Student: The target is an aspartyl protease from Oscillatoriophycideae: MIQGEFNNRGELFFEVGLISADGEIVPVMAMLDTGFTGWLAIDNQDADSLGWRNYNYTRDMQTARGEAQFNLYEGKVVIEEEEFTVEVLGGNELVNIILGVLWLRTKRLVVDFPMGVLTLG

The starting nanobody is: QVQLQESGGGLVQPGGSLRLSCAASGFTISDYYMSWVRQAPGEGREWVSYISPKYGTTYYADSVKGRFTIARDNVKNTLYLLMDSLKSDDTAVYYCARAKLVLRTSLSLSWVDVWGQGTQVTVSS

Co-folded model of the target and the binder:
């Protein structure tokens, strides 16, 4: 179980680890977005920085701004000292690292704004 | 030994231009994220720009976007920052920095493993 933080707009942030191709664990703040139906979305430059393998496929996804095209990568995420290899969607000019709804298949999300409680685990 | 040596700073009037250089030795700059980081008087260090290894993808802070250009010369093993339309807010010490990793959406100075000594840029009428 990890503790999260609300930002000033009420968005849900959790610290997770991203593992580079060289094995470095990089702590990042990722936004949990239940409207994203995948595992992880990141900016394409950051996926390249991490050395993650680009599958050279694209996937069209519906976003709040309409349909957008994403690249597919394989990436590694650490949550609670456990490593996961997941499909990653890379987008252009993303401002956040995004955790999608697939994490909630096995992890409980608790969001309680009145009590200030945010946990994933 | 791994070293970064900046040059090209100085005094310039608002609206002026400068070119900063950073000579690298002991490593190949195209293998690393190469960055410019600045520190204004009494402030913390602020990322200005970086260029990615191999592909040369660039990033610019919003405060300098459209005015500054980062470039690298792999033959001379030298990083440049071309600064145009300088404003008084650009007054700072500018550092050349090497990192093995930079994430645009989660910038951290803790990833810098080699710093230059800095070059002073002063924009004053």
């Amino acid at each position: 179980m990890i503790q999260g933080e609300f930002n000033n707009r009420g968005e849900l942030f959790f610290e997770v680890g991203l593992i580079s191709a060289d094995g470095e664990i990089v702590p990042v703040m990722a936004m949990l977005d239940t409207g994203f139906t995948g595992w992880l979305a990141i900016d394409n430059q950051d996926a390249d920085s991490l050395g993650w393998r680009n599958y050279n496929y694209t996937r069209d996804m519906q976003t709040a701004r309409g349909e957008a095209q994403f690249n597919l990568y394989e990436g590694k995420v650490v949550i609670e000292e456990e490593e996961f290899t997941v499909e990653v969607l890379g987008g252009n000019e993303l401002v956040n690292i995004i955790l999608g709804v697939l994490w909630l298949r096995t992890k409980r999300l608790v969001v309680d704004f009145p009590m200030g409680v945010l946990t994933l685990g | 030994q791994v070293q970064l040596q900046e040059s090209g700073g100085g005094l310039v009037q608002p609206g002026g231009s400068l070119r900063l250089s950073c000579a690298a030795s002991g490593f190949t700059i195209s293998d690393y994220y190469m960055s410019w980081v600045r520190q204004a008087p009494g402030e913390g260090r602020e990322w200005v720009s970086y260029i990615s290894p191999k592909y040369g993808t660039t990033y610019y802070a919003d405060s300098v976007k459209g005015r500054f250009t980062i470039a690298r010369d792999n033959v001379k093993n030298t990083l440049y920052l071309l600064m145009d339309s300088l404003k008084s807010d650009d007054t700072a010490v500018y550092y050349c920095a090497r990192a093995k990793l930079v994430l645009r959406t989660s910038l951290s100075l803790s990833w810098v493993d080699v710093w230059g000594q800095g070059t002073q840029v002063t924009v004053s009428s």

All structures and binding effects discussed here are predicted, not measured.

Is tyrosine 33 to phenylalanine in the binder a favourable change?

Tutor: No, it is predicted to be unfavourable. In CDR1, Tyr33 hydrogen-bonds to the target's Ser49. Phenylalanine lacks the hydroxyl and only rests against that serine, which probably explains the loss. The starting design remains the parent sequence.

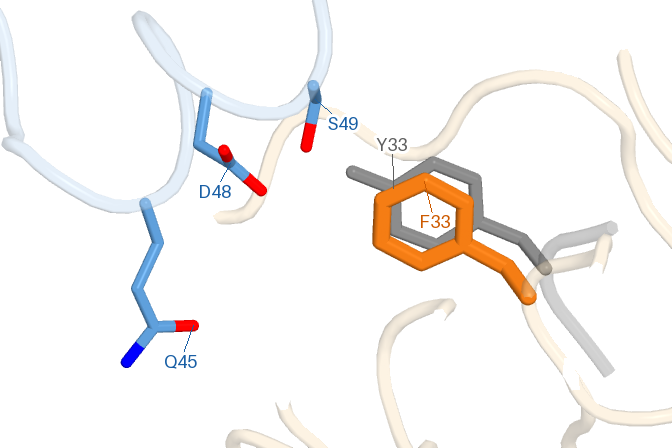
Tyrosine 33 to phenylalanine, with the old side chain gray, the new one orange, and target Gln45, Asp48 and Ser49 blue. The close-ups each come from a single predicted structure, whose polar contacts are dashed; the text follows the consensus of the predictions, so the two can differ.

Student: Does binding improve with tyrosine 33 to phenylalanine, tyrosine 55 to serine, leucine 101 to isoleucine and serine 106 to tyrosine together?

Tutor: Yes, predicted binding improves, and this becomes the parent sequence. In CDR3, Tyr106 reaches target Met29 as well as Val28, while Ile101 keeps only Val26 of leucine's target partners. Phe33 again loses its hydrogen bond, and position 55 has no stable contact. Covering more hydrophobic surface with the Tyr106 ring may help, but this step isolates no substitution.

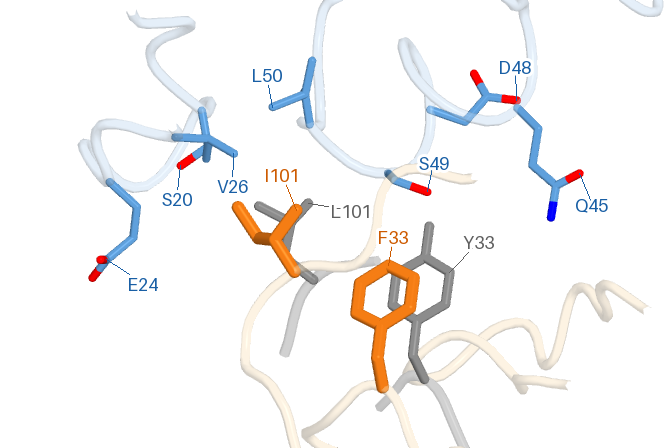
Leucine 101 to isoleucine and tyrosine 33 to phenylalanine, near target Val26, Ser49 and Leu50.

Student: I only have budget for improvements. Does tyrosine 106 to phenylalanine with leucine 107 to proline qualify?

Tutor: It doesn't; computed binding falls sharply. Phe106 still lies against target Val28 and Met29, and position 107 makes no lasting contact either way. The contacts don't explain the fall, though proline may strain the loop.

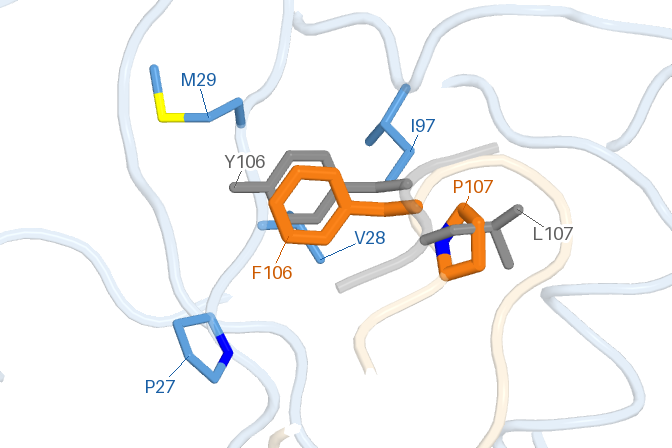
Tyrosine 106 to phenylalanine and leucine 107 to proline, near target Pro27, Val28 and Met29.

Student: Could arginine 104 to asparagine with threonine 105 to arginine give a tighter hold?

Tutor: No, a far looser hold is predicted. In the parent sequence, Arg104 forms a salt bridge with target Asp43 and a hydrogen bond to the target's Leu94 backbone. Both binder positions also hydrogen-bond to target Asp46. The variant cannot be placed reliably, suggesting that a positive charge one position along cannot replace this network.

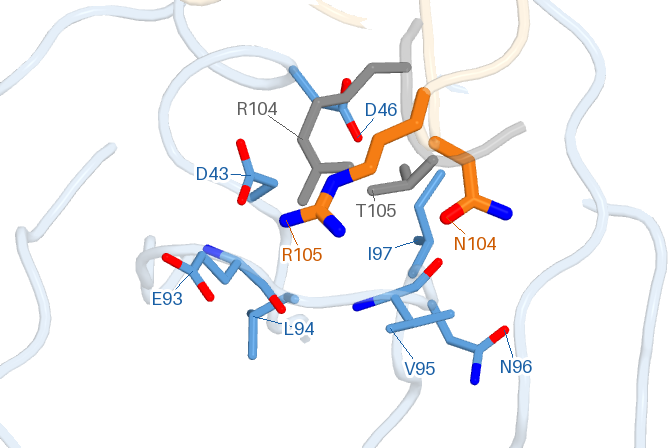
Arginine 104 to asparagine and threonine 105 to arginine, near target Asp43, Asp46 and Leu94.

Student: Judge leucine 103 to isoleucine with arginine 104 to phenylalanine: does binding drop?

Tutor: Yes, modelled binding drops steeply, leaving no dependable pose. Leu103 normally sits against target Asp46 and Leu50. Isoleucine branches differently, and phenylalanine cannot form arginine's salt bridge, so either could be responsible.

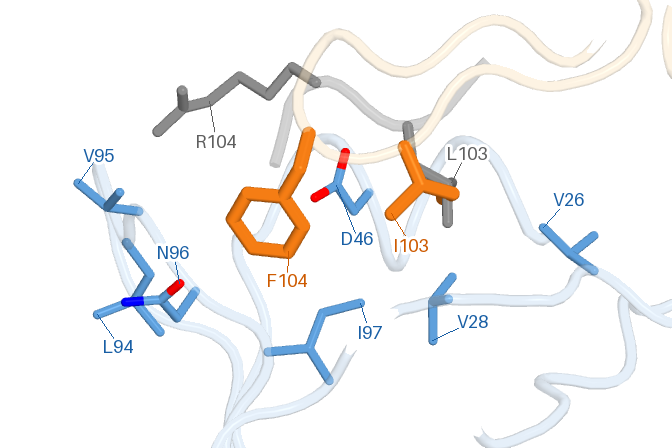
Leucine 103 to isoleucine and arginine 104 to phenylalanine, near target Val26, Asp46 and Leu94.

Student: State how tyrosine 50 to threonine, tyrosine 59 to histidine, isoleucine 101 to tyrosine and tryptophan 111 to valine alter the interaction.

Tutor: The predicted interaction is greatly diminished. In the parent sequence, Tyr50 hydrogen-bonds to target Gln45, Tyr59 grazes it, and Ile101 and Trp111 lean on target Val26. Both patches may be disturbed, but the variant's placement is too uncertain to tell.

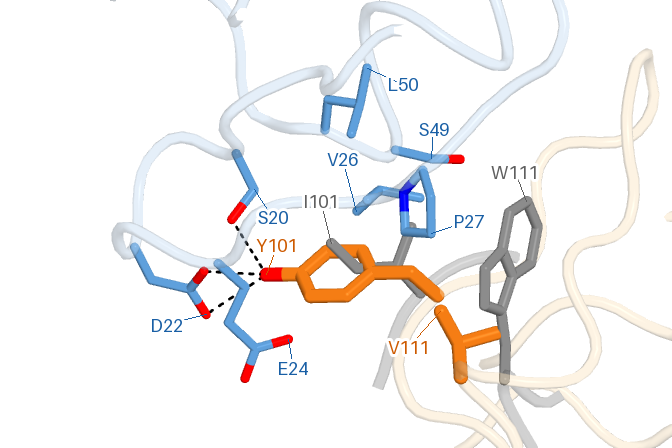
Isoleucine 101 to tyrosine and tryptophan 111 to valine, near target Val26, Pro27 and Leu50.

Student: Is isoleucine 101 to glutamate with leucine 103 to valine favourable?

Tutor: No, it is computed to be strongly unfavourable, with no trustworthy pose. Glutamate would bring a charge to the hydrophobic Val26 of the target, and the shorter valine may lose leucine's reach to target Leu50.

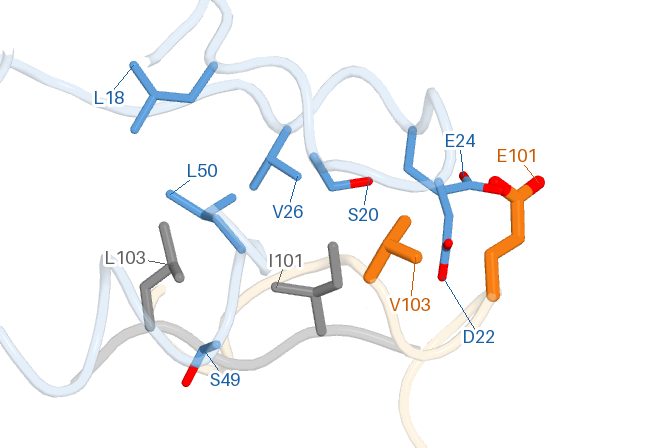
Isoleucine 101 to glutamate and leucine 103 to valine, laid onto the earlier design's pose near target Val26 and Leu50.

Student: Does serine 108 to asparagine improve binding?

Tutor: Yes, predicted binding improves, and Asn108 joins the parent sequence. Neither residue touches the target consistently, so direct contacts don't explain the gain. An effect on the shape of CDR3 is possible.

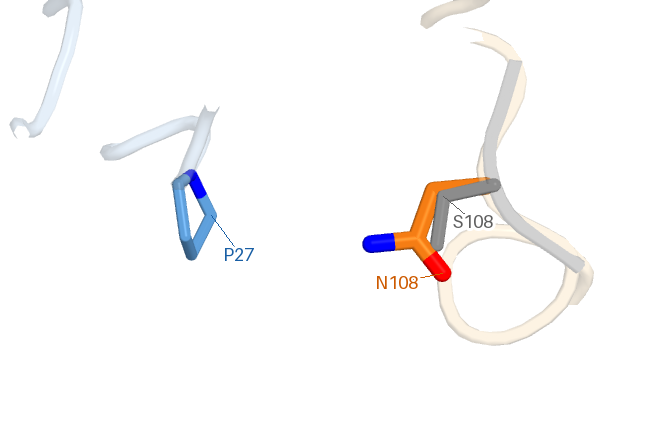
Serine 108 to asparagine, near target Pro27.

Student: Do phenylalanine 33 to tyrosine, isoleucine 101 to tyrosine, tyrosine 106 to phenylalanine and tryptophan 111 to phenylalanine together earn a place in my budget?

Tutor: They don't; expected binding goes far down. Ile101, which in this parent sequence touches target Val26, Ser49 and Leu50, gives way to a tyrosine that meets target Ser20 and Glu24 instead. The other substituted positions keep their partners, and Tyr33 regains no hydrogen bond. Leaving the hydrophobic patch is a plausible cause, though not an isolated one.

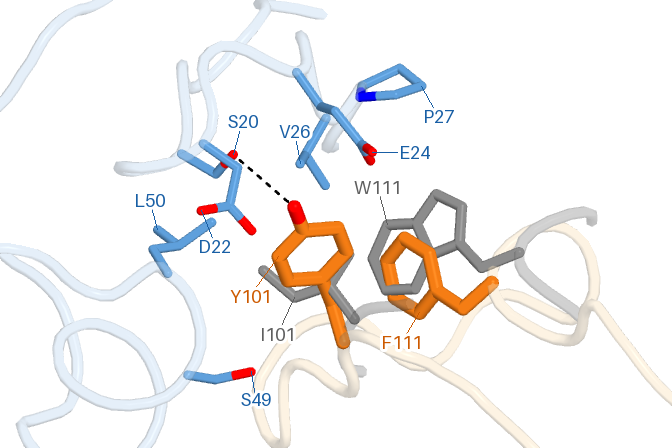
Isoleucine 101 to tyrosine and tryptophan 111 to phenylalanine, near target Ser20, Glu24 and Val26.

Student: Could tyrosine 59 to serine tighten the hold?

Tutor: No, the modelled hold is looser. Either residue only brushes target Gln45, but the binder's Arg104 loses its packing against target Asp43 and Gln45. The ring may therefore support the interface indirectly.

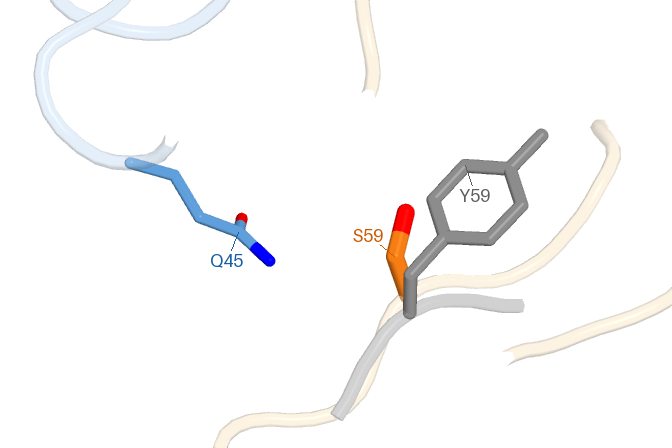
Tyrosine 59 to serine, near target Gln45.

Student: Judge arginine 104 to tyrosine, threonine 105 to tyrosine, tyrosine 106 to phenylalanine and asparagine 108 to isoleucine: does binding drop?

Tutor: Yes, predicted binding drops heavily, and no convincing complex emerges. Arg104 supplies charge, and the compact Thr105 hydrogen-bonds to target Asp46 while fitting against target Asp43 and Val95. Bulky neutral rings probably suit that acidic spot poorly, although the other substitutions may contribute.

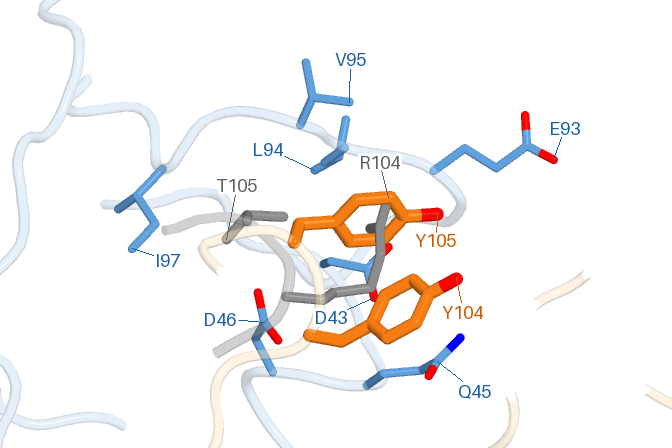
Arginine 104 to tyrosine and threonine 105 to tyrosine, near target Asp43, Asp46 and Val95.

Student: State how serine 55 to tyrosine alters the interaction.

Tutor: The computed interaction is diminished, so Ser55 stays. Neither residue holds a stable target contact, but packing is lost between Arg104 and target Gln45, and between Thr105 and target Asp46. This reversal suggests that serine contributes indirectly to the gain in the second step.

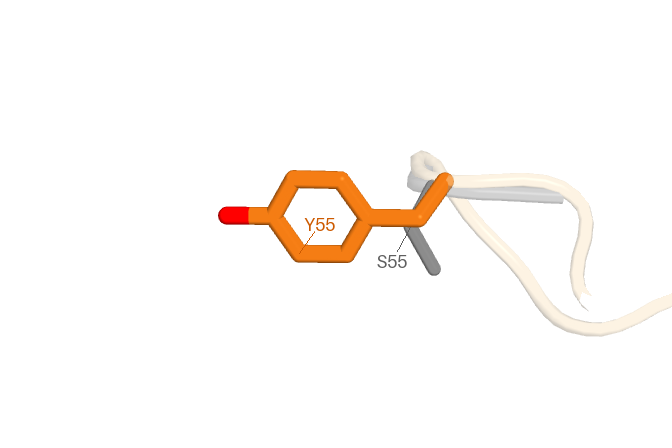
Serine 55 to tyrosine, with no target residue close enough to draw.

Student: Is serine 52 to asparagine with tryptophan 111 to alanine favourable?

Tutor: Yes, it is predicted to be favourable, and both enter the parent sequence. Unlike serine, Asn52 hydrogen-bonds to target Asp48. The binder's Ser55 now does too, and its Lys54 forms a salt bridge with target Asp22. These CDR2 gains may outweigh the losses, which include Trp111's contact with target Val26 and Tyr50's hydrogen bond to target Gln45. Neither substitution is tested alone.

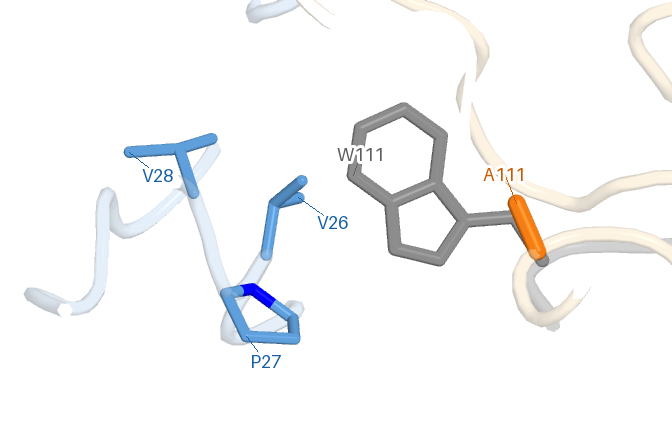
Tryptophan 111 to alanine, near target Val26, Pro27 and Val28.

Student: Does binding improve with tyrosine 50 to asparagine, isoleucine 101 to tryptophan, tyrosine 106 to phenylalanine and asparagine 108 to valine?

Tutor: No, predicted binding is much worse, and the pose is unresolved. Tryptophan may be too large for Ile101's place against target Val26 and Leu50. However, this step also removes the helpful Asn108 and alters other positions at the interface, so the cause is uncertain.

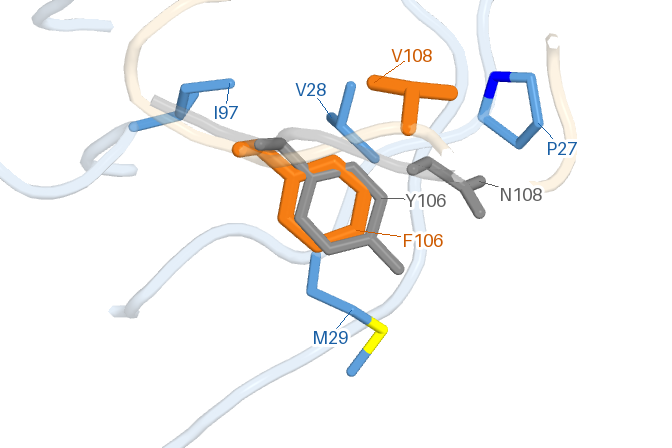
Tyrosine 106 to phenylalanine and asparagine 108 to valine, near target Pro27, Val28 and Met29.

Student: Does the combination of phenylalanine 33 to threonine, threonine 57 to glutamate, isoleucine 101 to leucine and tyrosine 106 to arginine qualify for my budget?

Tutor: It doesn't; modelled binding goes down a long way. Thr33 loses target Ser49, Arg106 loses target Met29, and Leu101 trades target Leu50 for Ser49. Glu57 still touches target Gln45, but CDR2's hydrogen bonds to target Gln45 and Asp48 vanish as Asn52 turns to target Ser49. Thinner packing and added negative charge near an acidic helix may both matter.

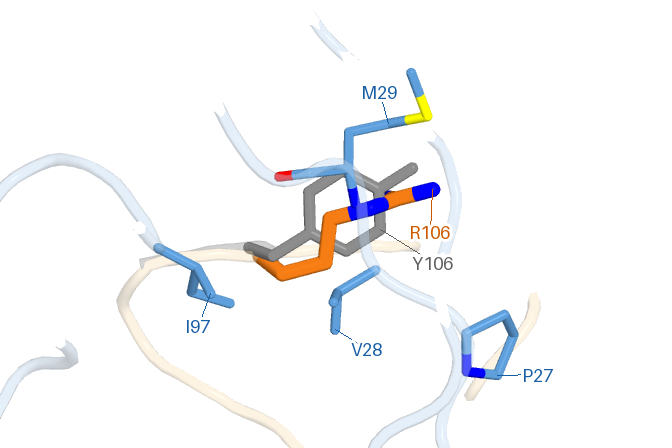
Tyrosine 106 to arginine, near target Val28 and Met29.

Student: Which design is best overall?

Tutor: The one carrying Phe33, Asn52, Ser55, Ile101, Tyr106, Asn108 and Ala111. It is predicted to bind far better than the start, with a confidently modelled interface.

Its sequence is: QVQLQESGGGLVQPGGSLRLSCAASGFTISDYFMSWVRQAPGEGREWVSYINPKSGTTYYADSVKGRFTIARDNVKNTLYLLMDSLKSDDTAVYYCARAKIVLRTYLNLSAVDVWGQGTQVTVSS

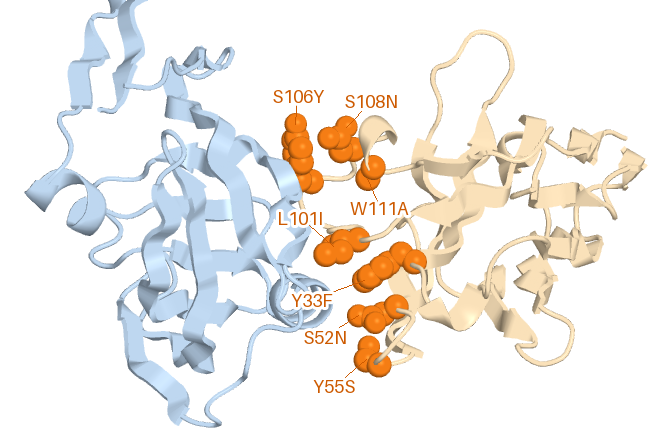
The whole final complex, with the target pale blue, the binder pale orange and side chains that differ from the start as orange spheres.

Student: What does this target want from a binder?

Tutor: The predictions favour positive charges and hydrogen-bond donors facing its acidic residues. In CDR3, that means Arg104 and a small, polar Thr105 against target Asp43 and Asp46, with Lys100 paired to target Glu24. In CDR2, Asn52 and Ser55 meet target Asp48, Lys54 meets target Asp22, and Thr57 and Thr58 engage target Gln45.

They also favour medium-sized aliphatic side chains at binder positions 101 and 103, over target Val26 and Leu50, and tyrosine at 106, over target Val28 and Met29. A ring at 33 maintains contact with target Ser49, although phenylalanine alone fares worse than tyrosine. The binder's Asn108 and Tyr59 are preferred despite little direct contact, while Trp111 appears dispensable.

The predictions disfavour variants that replace Arg104, put a bulky ring or a negative charge at 101, or replace Tyr106. Those warnings all come from combined substitutions, so the cost of each alone remains uncertain.